Designing a nanobody against a NO VEIN domain protein

The target was the Protein NO VEIN C-terminal domain-containing protein from Bacteroidota, possibly a single domain of it.

Target sequence: MNANKLAIIVSYYLARFDKEAVSNLGYKSINEAFEETALKLGVNKIYIKLRRDEFDPAFPWRIGWQRPMAKRIIKTIEAFQELNESDVREIVLNILNNKDYRDSEEINNIITLTQETQNKGKLSPGKFILRGPTGKQAEEYFIEYYKTYQKPEQGILRDTRDLGCGYDFEIQNGSQRFFVEIKGLSEISGGVLFTNKEWSVALTSGNSYYLVIVKNLKNKPKIVFIQNPTFKLKAKKIIYTSVQIQWAISDNLINSIQ

Starting nanobody, numbered sequentially along the chain: QVKLEESGGGLVQAGRSLRLSCAASEHLSSLYAMGWFRQAPGKERESVAVILIKGGDTSYADSVKGRFTISRDNAKKTLYLQMNSLKPEDTAVYYCAAQSLKTRGLVSWGQGTQVTVSS

Structure prediction before any mutation:
């Protein structure tokens, strides 16, 4: 059903990673990559090439600047630009080699994130937050840490990640409530981002709100606790003038994998 | 549009080094890509080095690989080109370029800075 939309994702990978992508998919040339990926997707190889060429303005250093990109192309770049080659390759290999994946809830959510905005009324992608591998690892690390050390505050830990409330966990200590937002970093250093909702809740909650950063996740994790982060830290507000792409997975989709 | 201002060009002997700077009018995190292009007399403008800001991907022209290094300082809103082991063939006007997805990929260009490599 979505063969043409899947072809755009494959074409993005070929455009962004060029010779590395061709080699890592196991092909000898870009033309072979067009032919074989088109065959696996059931589309014309010309379609793959044309979609790949639509990304040319995003790599202007090779050919020069030609034209504004269509919104669909922009949305695809925005969705994938922070993923490294191996992350994008894993998605592409599943698209190409796993027929069940092509109808999966994961790929449908990815396709939705890359589409132009078609407002049909009832969909709200912002209700569902896709947690990348680093974010999920950080949350799991914190849960185990809390079981052992009862930090940042003693009490009963409640999982609020699915409530869209601006924090990941709540700690109940008698009549006191504390809110915990987890941010993960794969490296030992790096900045963190808050959504506007998270920042607003942190601001109004004051000393009851903790930012917890789990760093160095690809090695030996290190955990940092920051109480009342909006008071102690300065953050730059970033305002986008167009629709932002987020990776969202619905509660219904998560629950349906049983 | 972002405004770009190059500096650091000049006359230099072959085998020596120069460092070009490009100051941007906005934070680099708001940009998709930045890069250096050059145009020698009688030739078309060509790509020298490119960095994709969020992904970190870099690309270099074959003629400069191993000699030139693109880098950035986000705090200073500045893109750099370190040019080592300069050759007379590197003589050109060097342009800084930046691309934003907000403009659907349209490119902003600096005014250019002259680099002249004497033998």

All structures and binding outcomes here are computed predictions, with no measured affinities behind them.

The binding prediction for Tyr32Thr/Ala33Gly, in CDR1, was a large loss against the starting design, with no reliable pose. Tyr32 had hydrogen-bonded to the backbone of the target's Ala58 and packed against its Ala58 and Ile77, while Ala33 had made no steady contact. Threonine may have been too short to do the same, or glycine may have loosened the loop.

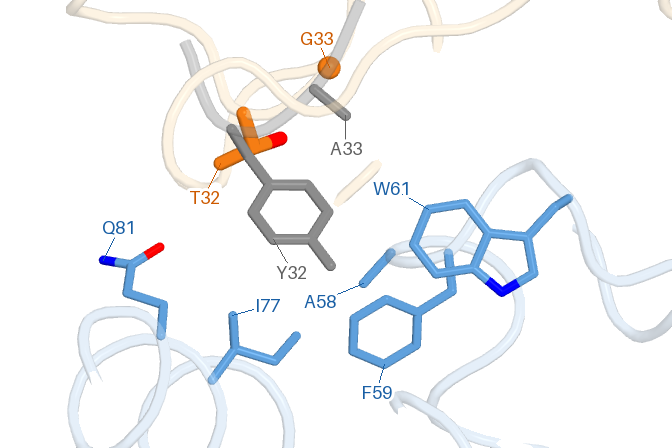
Tyr32Thr/Ala33Gly near the target's Ala58 and Ile77, with old side chains gray, new ones orange and target residues blue. These views use one predicted model apiece and draw its polar contacts as dashes; only those that persist from model to model count as bonds in the text.

In a word, the prediction for Tyr32His was better. Histidine kept the hydrogen bond and packing with the target's Ala58, although it left Ile77, and the binder's Leu106 lost contact with the target's Pro68. The contacts alone did not explain the gain, but a smaller polar ring may have fitted more comfortably. This variant became the running best.

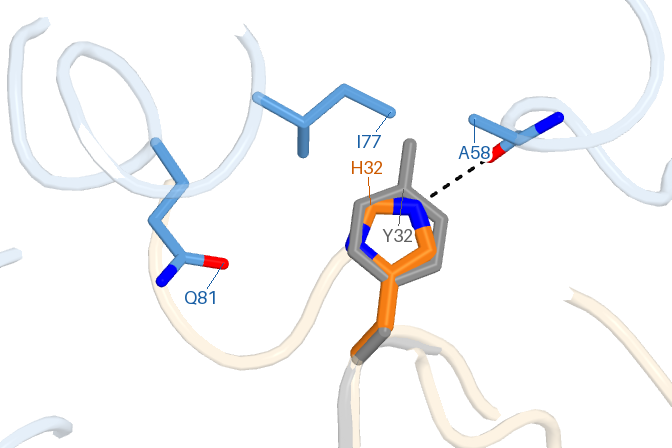
Tyr32His beside the target's Ala58, Ile77 and Gln81.

With Val50Asp/Leu101Phe, predicted affinity worsened greatly, and no dependable pose emerged. Val50 in CDR2 had rested on the target's Pro60 and Trp61, and Leu101 in CDR3 on its Ile74 and Ile77. Burying a charge at the first nonpolar patch or fitting a rigid ring into the second could each have been costly.

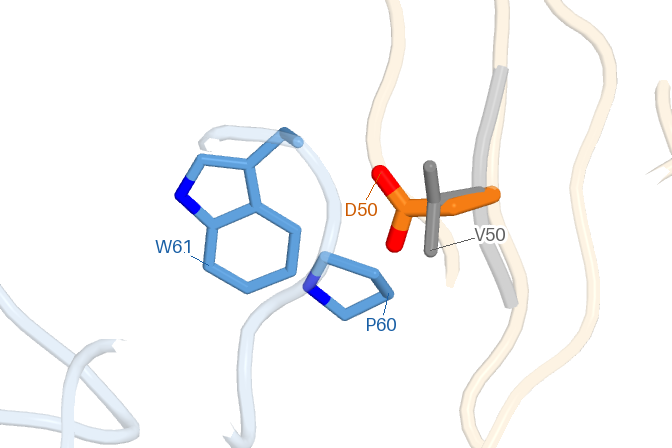
Val50Asp beside the target's Pro60 and Trp61.

Carrying Leu101Val, the modelled complex appeared far less stable than the running best and had no convincing pose. Valine is also hydrophobic, but it is shorter and branches nearer the backbone. It probably could not reach the target's helical Ile74 and Ile77 as leucine had.

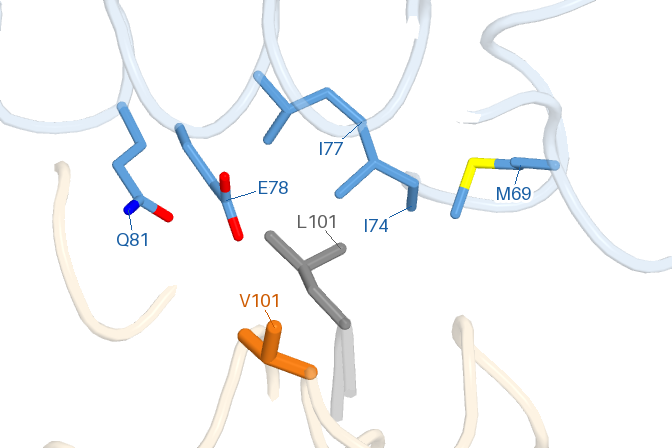
Leu101Val facing the target's Ile74 and Ile77.

For the Gly105Thr variant, binding was expected to be much weaker, and the nanobody could not be placed reliably. Gly105 in CDR3 had only grazed the target's Met69. A branched side chain may have crowded that spot or prevented a backbone turn that glycine allowed.

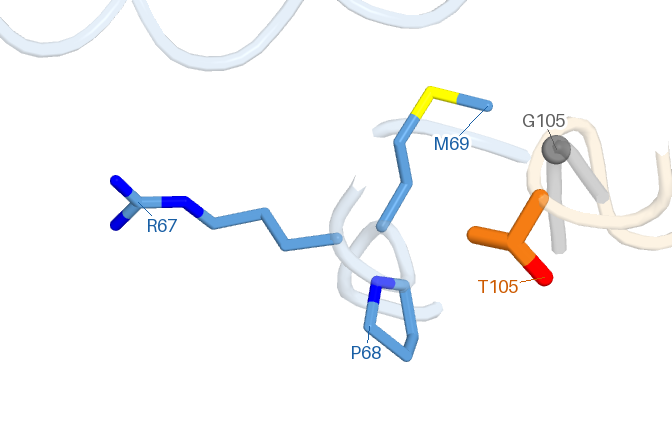
Gly105Thr near the target's Arg67, Pro68 and Met69.

The predicted effect of Ile53Thr on binding was a loss. Neither residue at this CDR2 position touched the target steadily, so the contacts offered no explanation. Isoleucine may have helped support the loop from within.

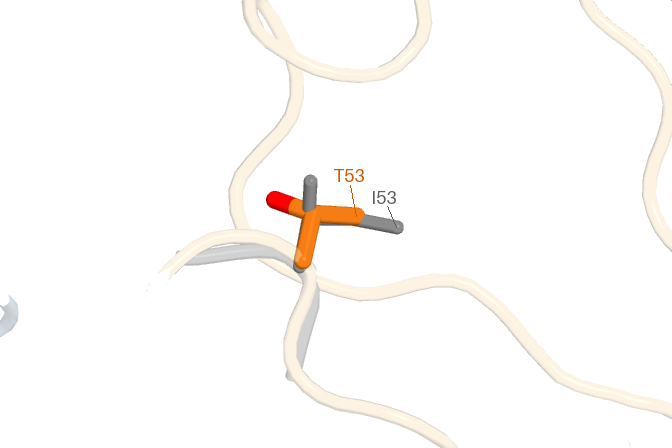
Ile53Thr, with no target residue close enough to be drawn.

The prediction for Gly56His/Ser59Arg, in CDR2, came out better. Arg59 retained serine's packing on the target's Trp61 and added a hydrogen bond to the backbone of the target's Arg16, presumably through its longer reach. Position 56 made no steady contact before or after. Neither mutation was tested alone, and both entered the running best.

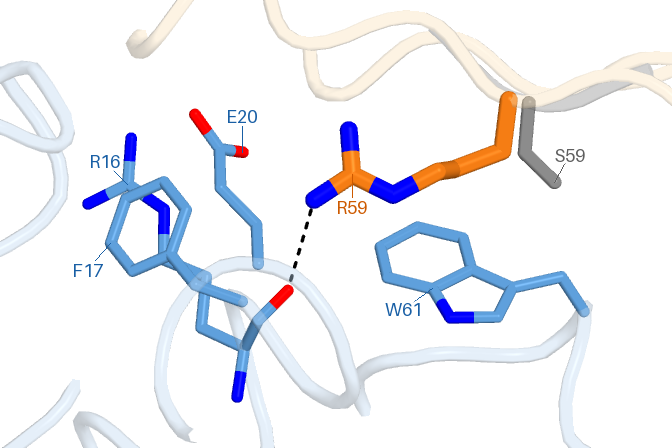
Ser59Arg near the target's Arg16, Phe17 and Trp61.

With His32Leu, predicted affinity fell sharply. Leucine still packed on the target's Ala58 but could not hydrogen-bond to its backbone. Elsewhere, the binder's Ala33 gained contact with the target's Pro60, and Leu101 lost the target's Ile77. Position 32 seemed to need a flat ring, a polar group or both.

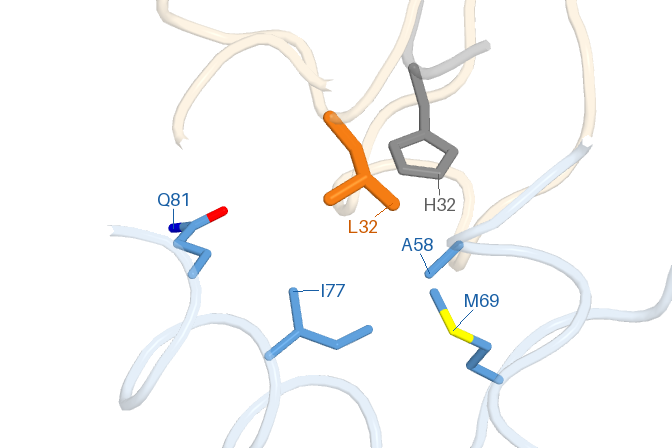
His32Leu beside the target's Ala58 and Ile77.

The complex carrying Leu101Trp was predicted to be less stable than the running best. Tryptophan kept leucine's contacts with the target's Ile74, Ile77 and Glu78 and also reached Met69, but the pose shifted. The large ring may have fitted only by displacing the nanobody. Together with the valine result, this suggested a site suited to leucine's size and shape.

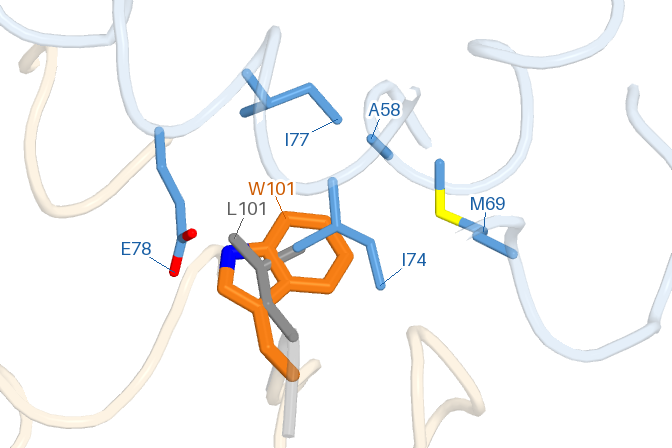
Leu101Trp among the target's Met69, Ile74, Ile77 and Glu78.

For the Ala33Tyr variant, binding was expected to be stronger. Where alanine had made no steady contact, tyrosine packed on the target's Ala58 and Pro60, probably filling a gap with a ring well suited to lying against proline. The binder's His32, Phe37 and Lys54 also gained contact with the target's Ile77, Pro60 and Glu82, respectively. His32 gave up its hydrogen bond to Ala58, and Leu101 left the target's Glu78, so neither interaction seemed indispensable. Tyr33 joined the running best.

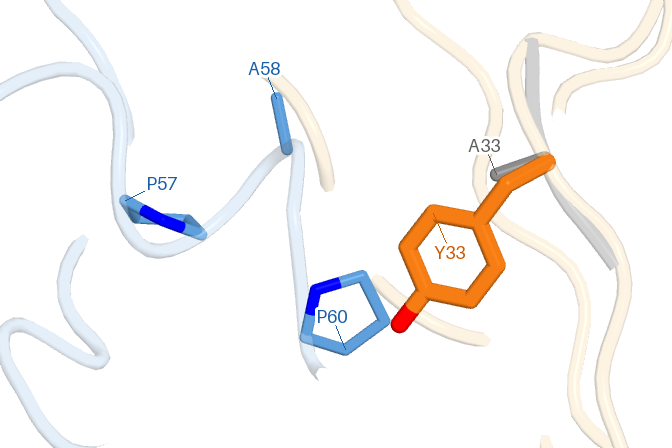
Ala33Tyr beside the target's Pro57, Ala58 and Pro60.

The binding prediction for Lys54Asp/Arg59Val, in CDR2, was a loss. Lys54 had packed on the target's Gln81 and Glu82, whereas aspartate packed on and hydrogen-bonded to Gln81 but brought a negative charge close to Glu82. Val59, like arginine, packed on the target's Trp61. The pose shifted, and His32 traded its contact with the target's Ile77 for the hydrogen bond to Ala58. Charge repulsion was a plausible cause, although shortening residue 59 could also have contributed.

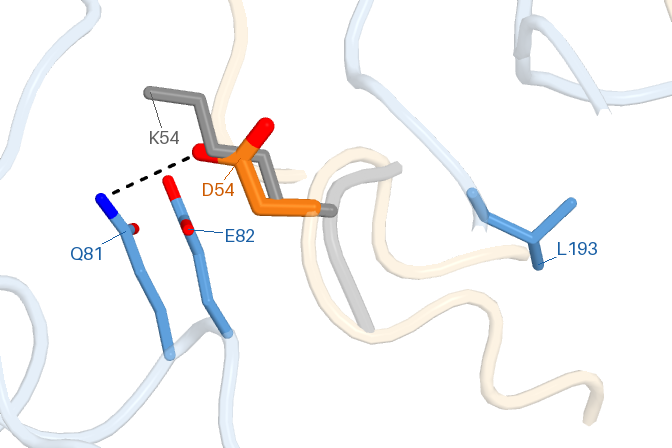
Lys54Asp near the target's Gln81 and Glu82.

The prediction for Lys54Gln was, in a word, neutral, and the running best kept lysine. Glutamine stayed against the target's Gln81 but no longer touched Glu82. Neither that contact nor the positive charge appeared necessary.

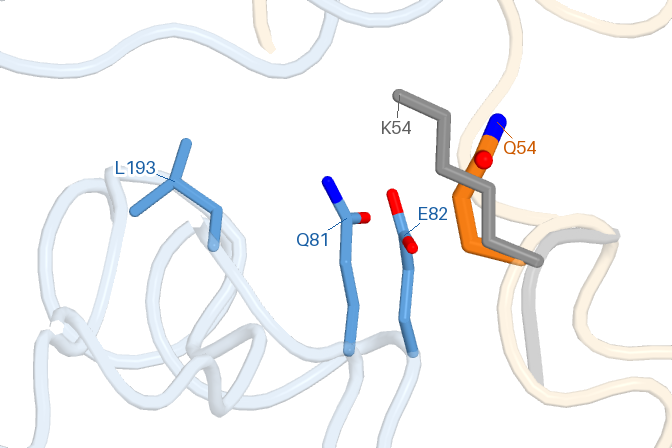
Lys54Gln near the target's Gln81 and Glu82.

With Tyr33Gln, predicted affinity worsened greatly. Glutamine kept contact with the target's Pro60, reached Trp65 and replaced the packing on Ala58 with a hydrogen bond to its backbone. The binder's Phe37 and Ala97 also met the target's Trp65, while His32 again exchanged Ile77 for its hydrogen bond. These additions apparently could not replace a broad aromatic face, and a polar amide may have been costly to bury there.

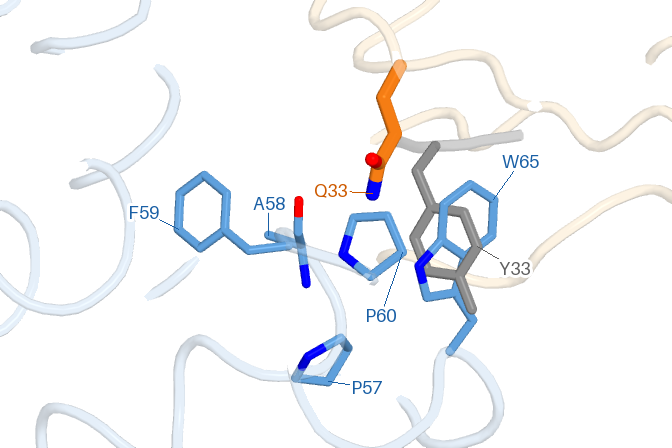
Tyr33Gln among the target's Ala58, Pro60 and Trp65.

Carrying His56Arg, the modelled complex appeared about as stable as the running best, and histidine was retained. Neither side chain made steady contact with the target, which probably explained the tolerance.

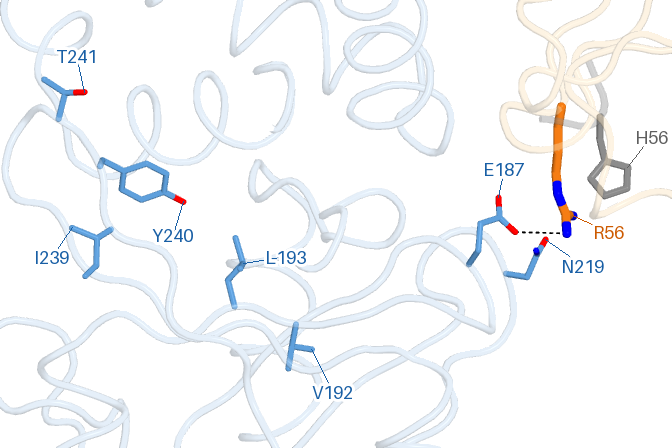
His56Arg with the target's Glu187, Leu193 and Tyr240.

For the Ser29Asp/His32Phe variant, in CDR1, binding was expected to be weaker. Phenylalanine matched histidine's packing on the target's Ala58, Phe59 and Ile77, position 29 stayed out of steady contact, and Leu101 regained the target's Glu78. The contacts did not account for the loss, which could have come from the less polar ring or from the added charge.

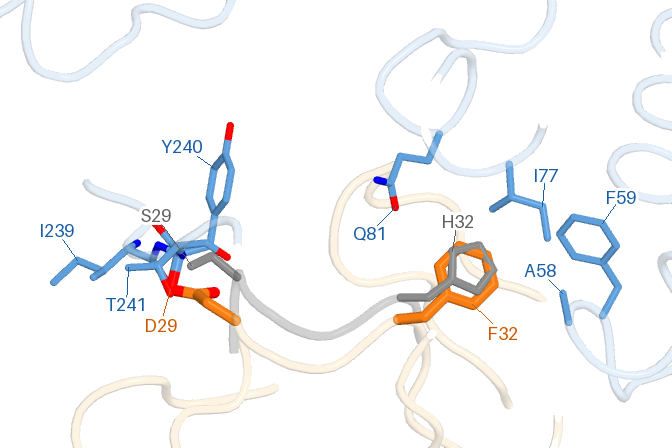
Ser29Asp/His32Phe with the target's Ala58, Phe59 and Ile77.

The binding prediction for Lys54Arg was essentially no change, so lysine stayed. Arginine kept the packing on the target's Gln81 and Glu82 and formed a salt bridge with Glu82, while the pose shifted. As with glutamine, the result suggested that charge pairing was worth little here, perhaps because water competed for it.

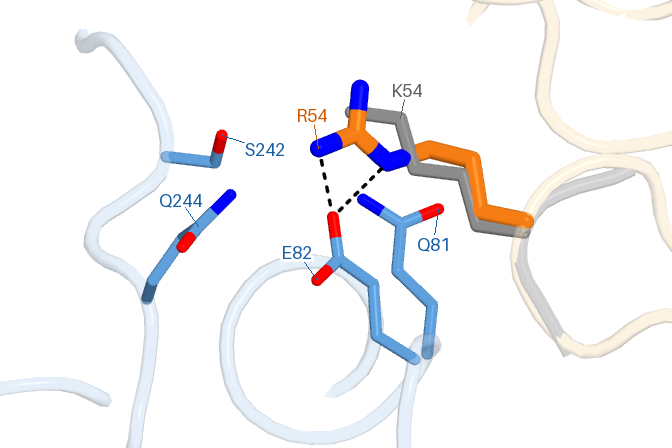
Lys54Arg near the target's Gln81 and Glu82.

The best design overall carried Tyr32His/Ala33Tyr/Gly56His/Ser59Arg. It was predicted to bind far better than the starting nanobody, and its interface was modelled with confidence.

Final sequence: QVKLEESGGGLVQAGRSLRLSCAASEHLSSLHYMGWFRQAPGKERESVAVILIKGHDTRYADSVKGRFTISRDNAKKTLYLQMNSLKPEDTAVYYCAAQSLKTRGLVSWGQGTQVTVSS

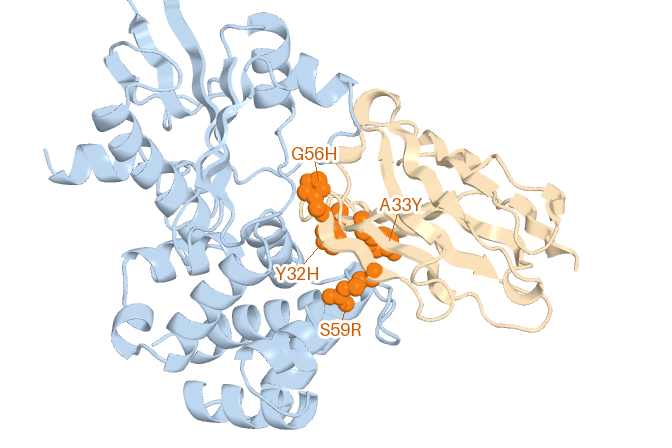
The final complex, with the target pale blue, the binder pale orange and the side chains that differ from the start as orange spheres.

For this target, the predictions favor close, largely nonpolar packing on the stretch from Ala58 to Trp61 and on the helical Ile74 and Ile77. On the binder, that means a compact polar ring, histidine, at 32, an aromatic tyrosine at 33 over the target's Ala58 and Pro60, and leucine at 101 against the two isoleucines. The binder's Phe37, Val50, Leu52 and Arg59 complete the cover of the target's Phe59, Pro60 and Trp61. Polar links were also present, though never tested by mutation: from the binder's Asp57, Gly55, Gln99 and Arg104 to the target's Arg16, Gln81, Pro57 and Met69, respectively.

The predictions also favor keeping the binder's Gly105 and Ile53, while allowing lysine, glutamine or arginine at 54 and histidine or arginine at 56. They weigh against leucine at 32, glutamine at 33, and a smaller or much bulkier residue at 101. Acidic residues at 50 and 54 look unpromising too, although each was tried only alongside another mutation. Throughout, a good fit appeared to matter more than an extra hydrogen bond or salt bridge.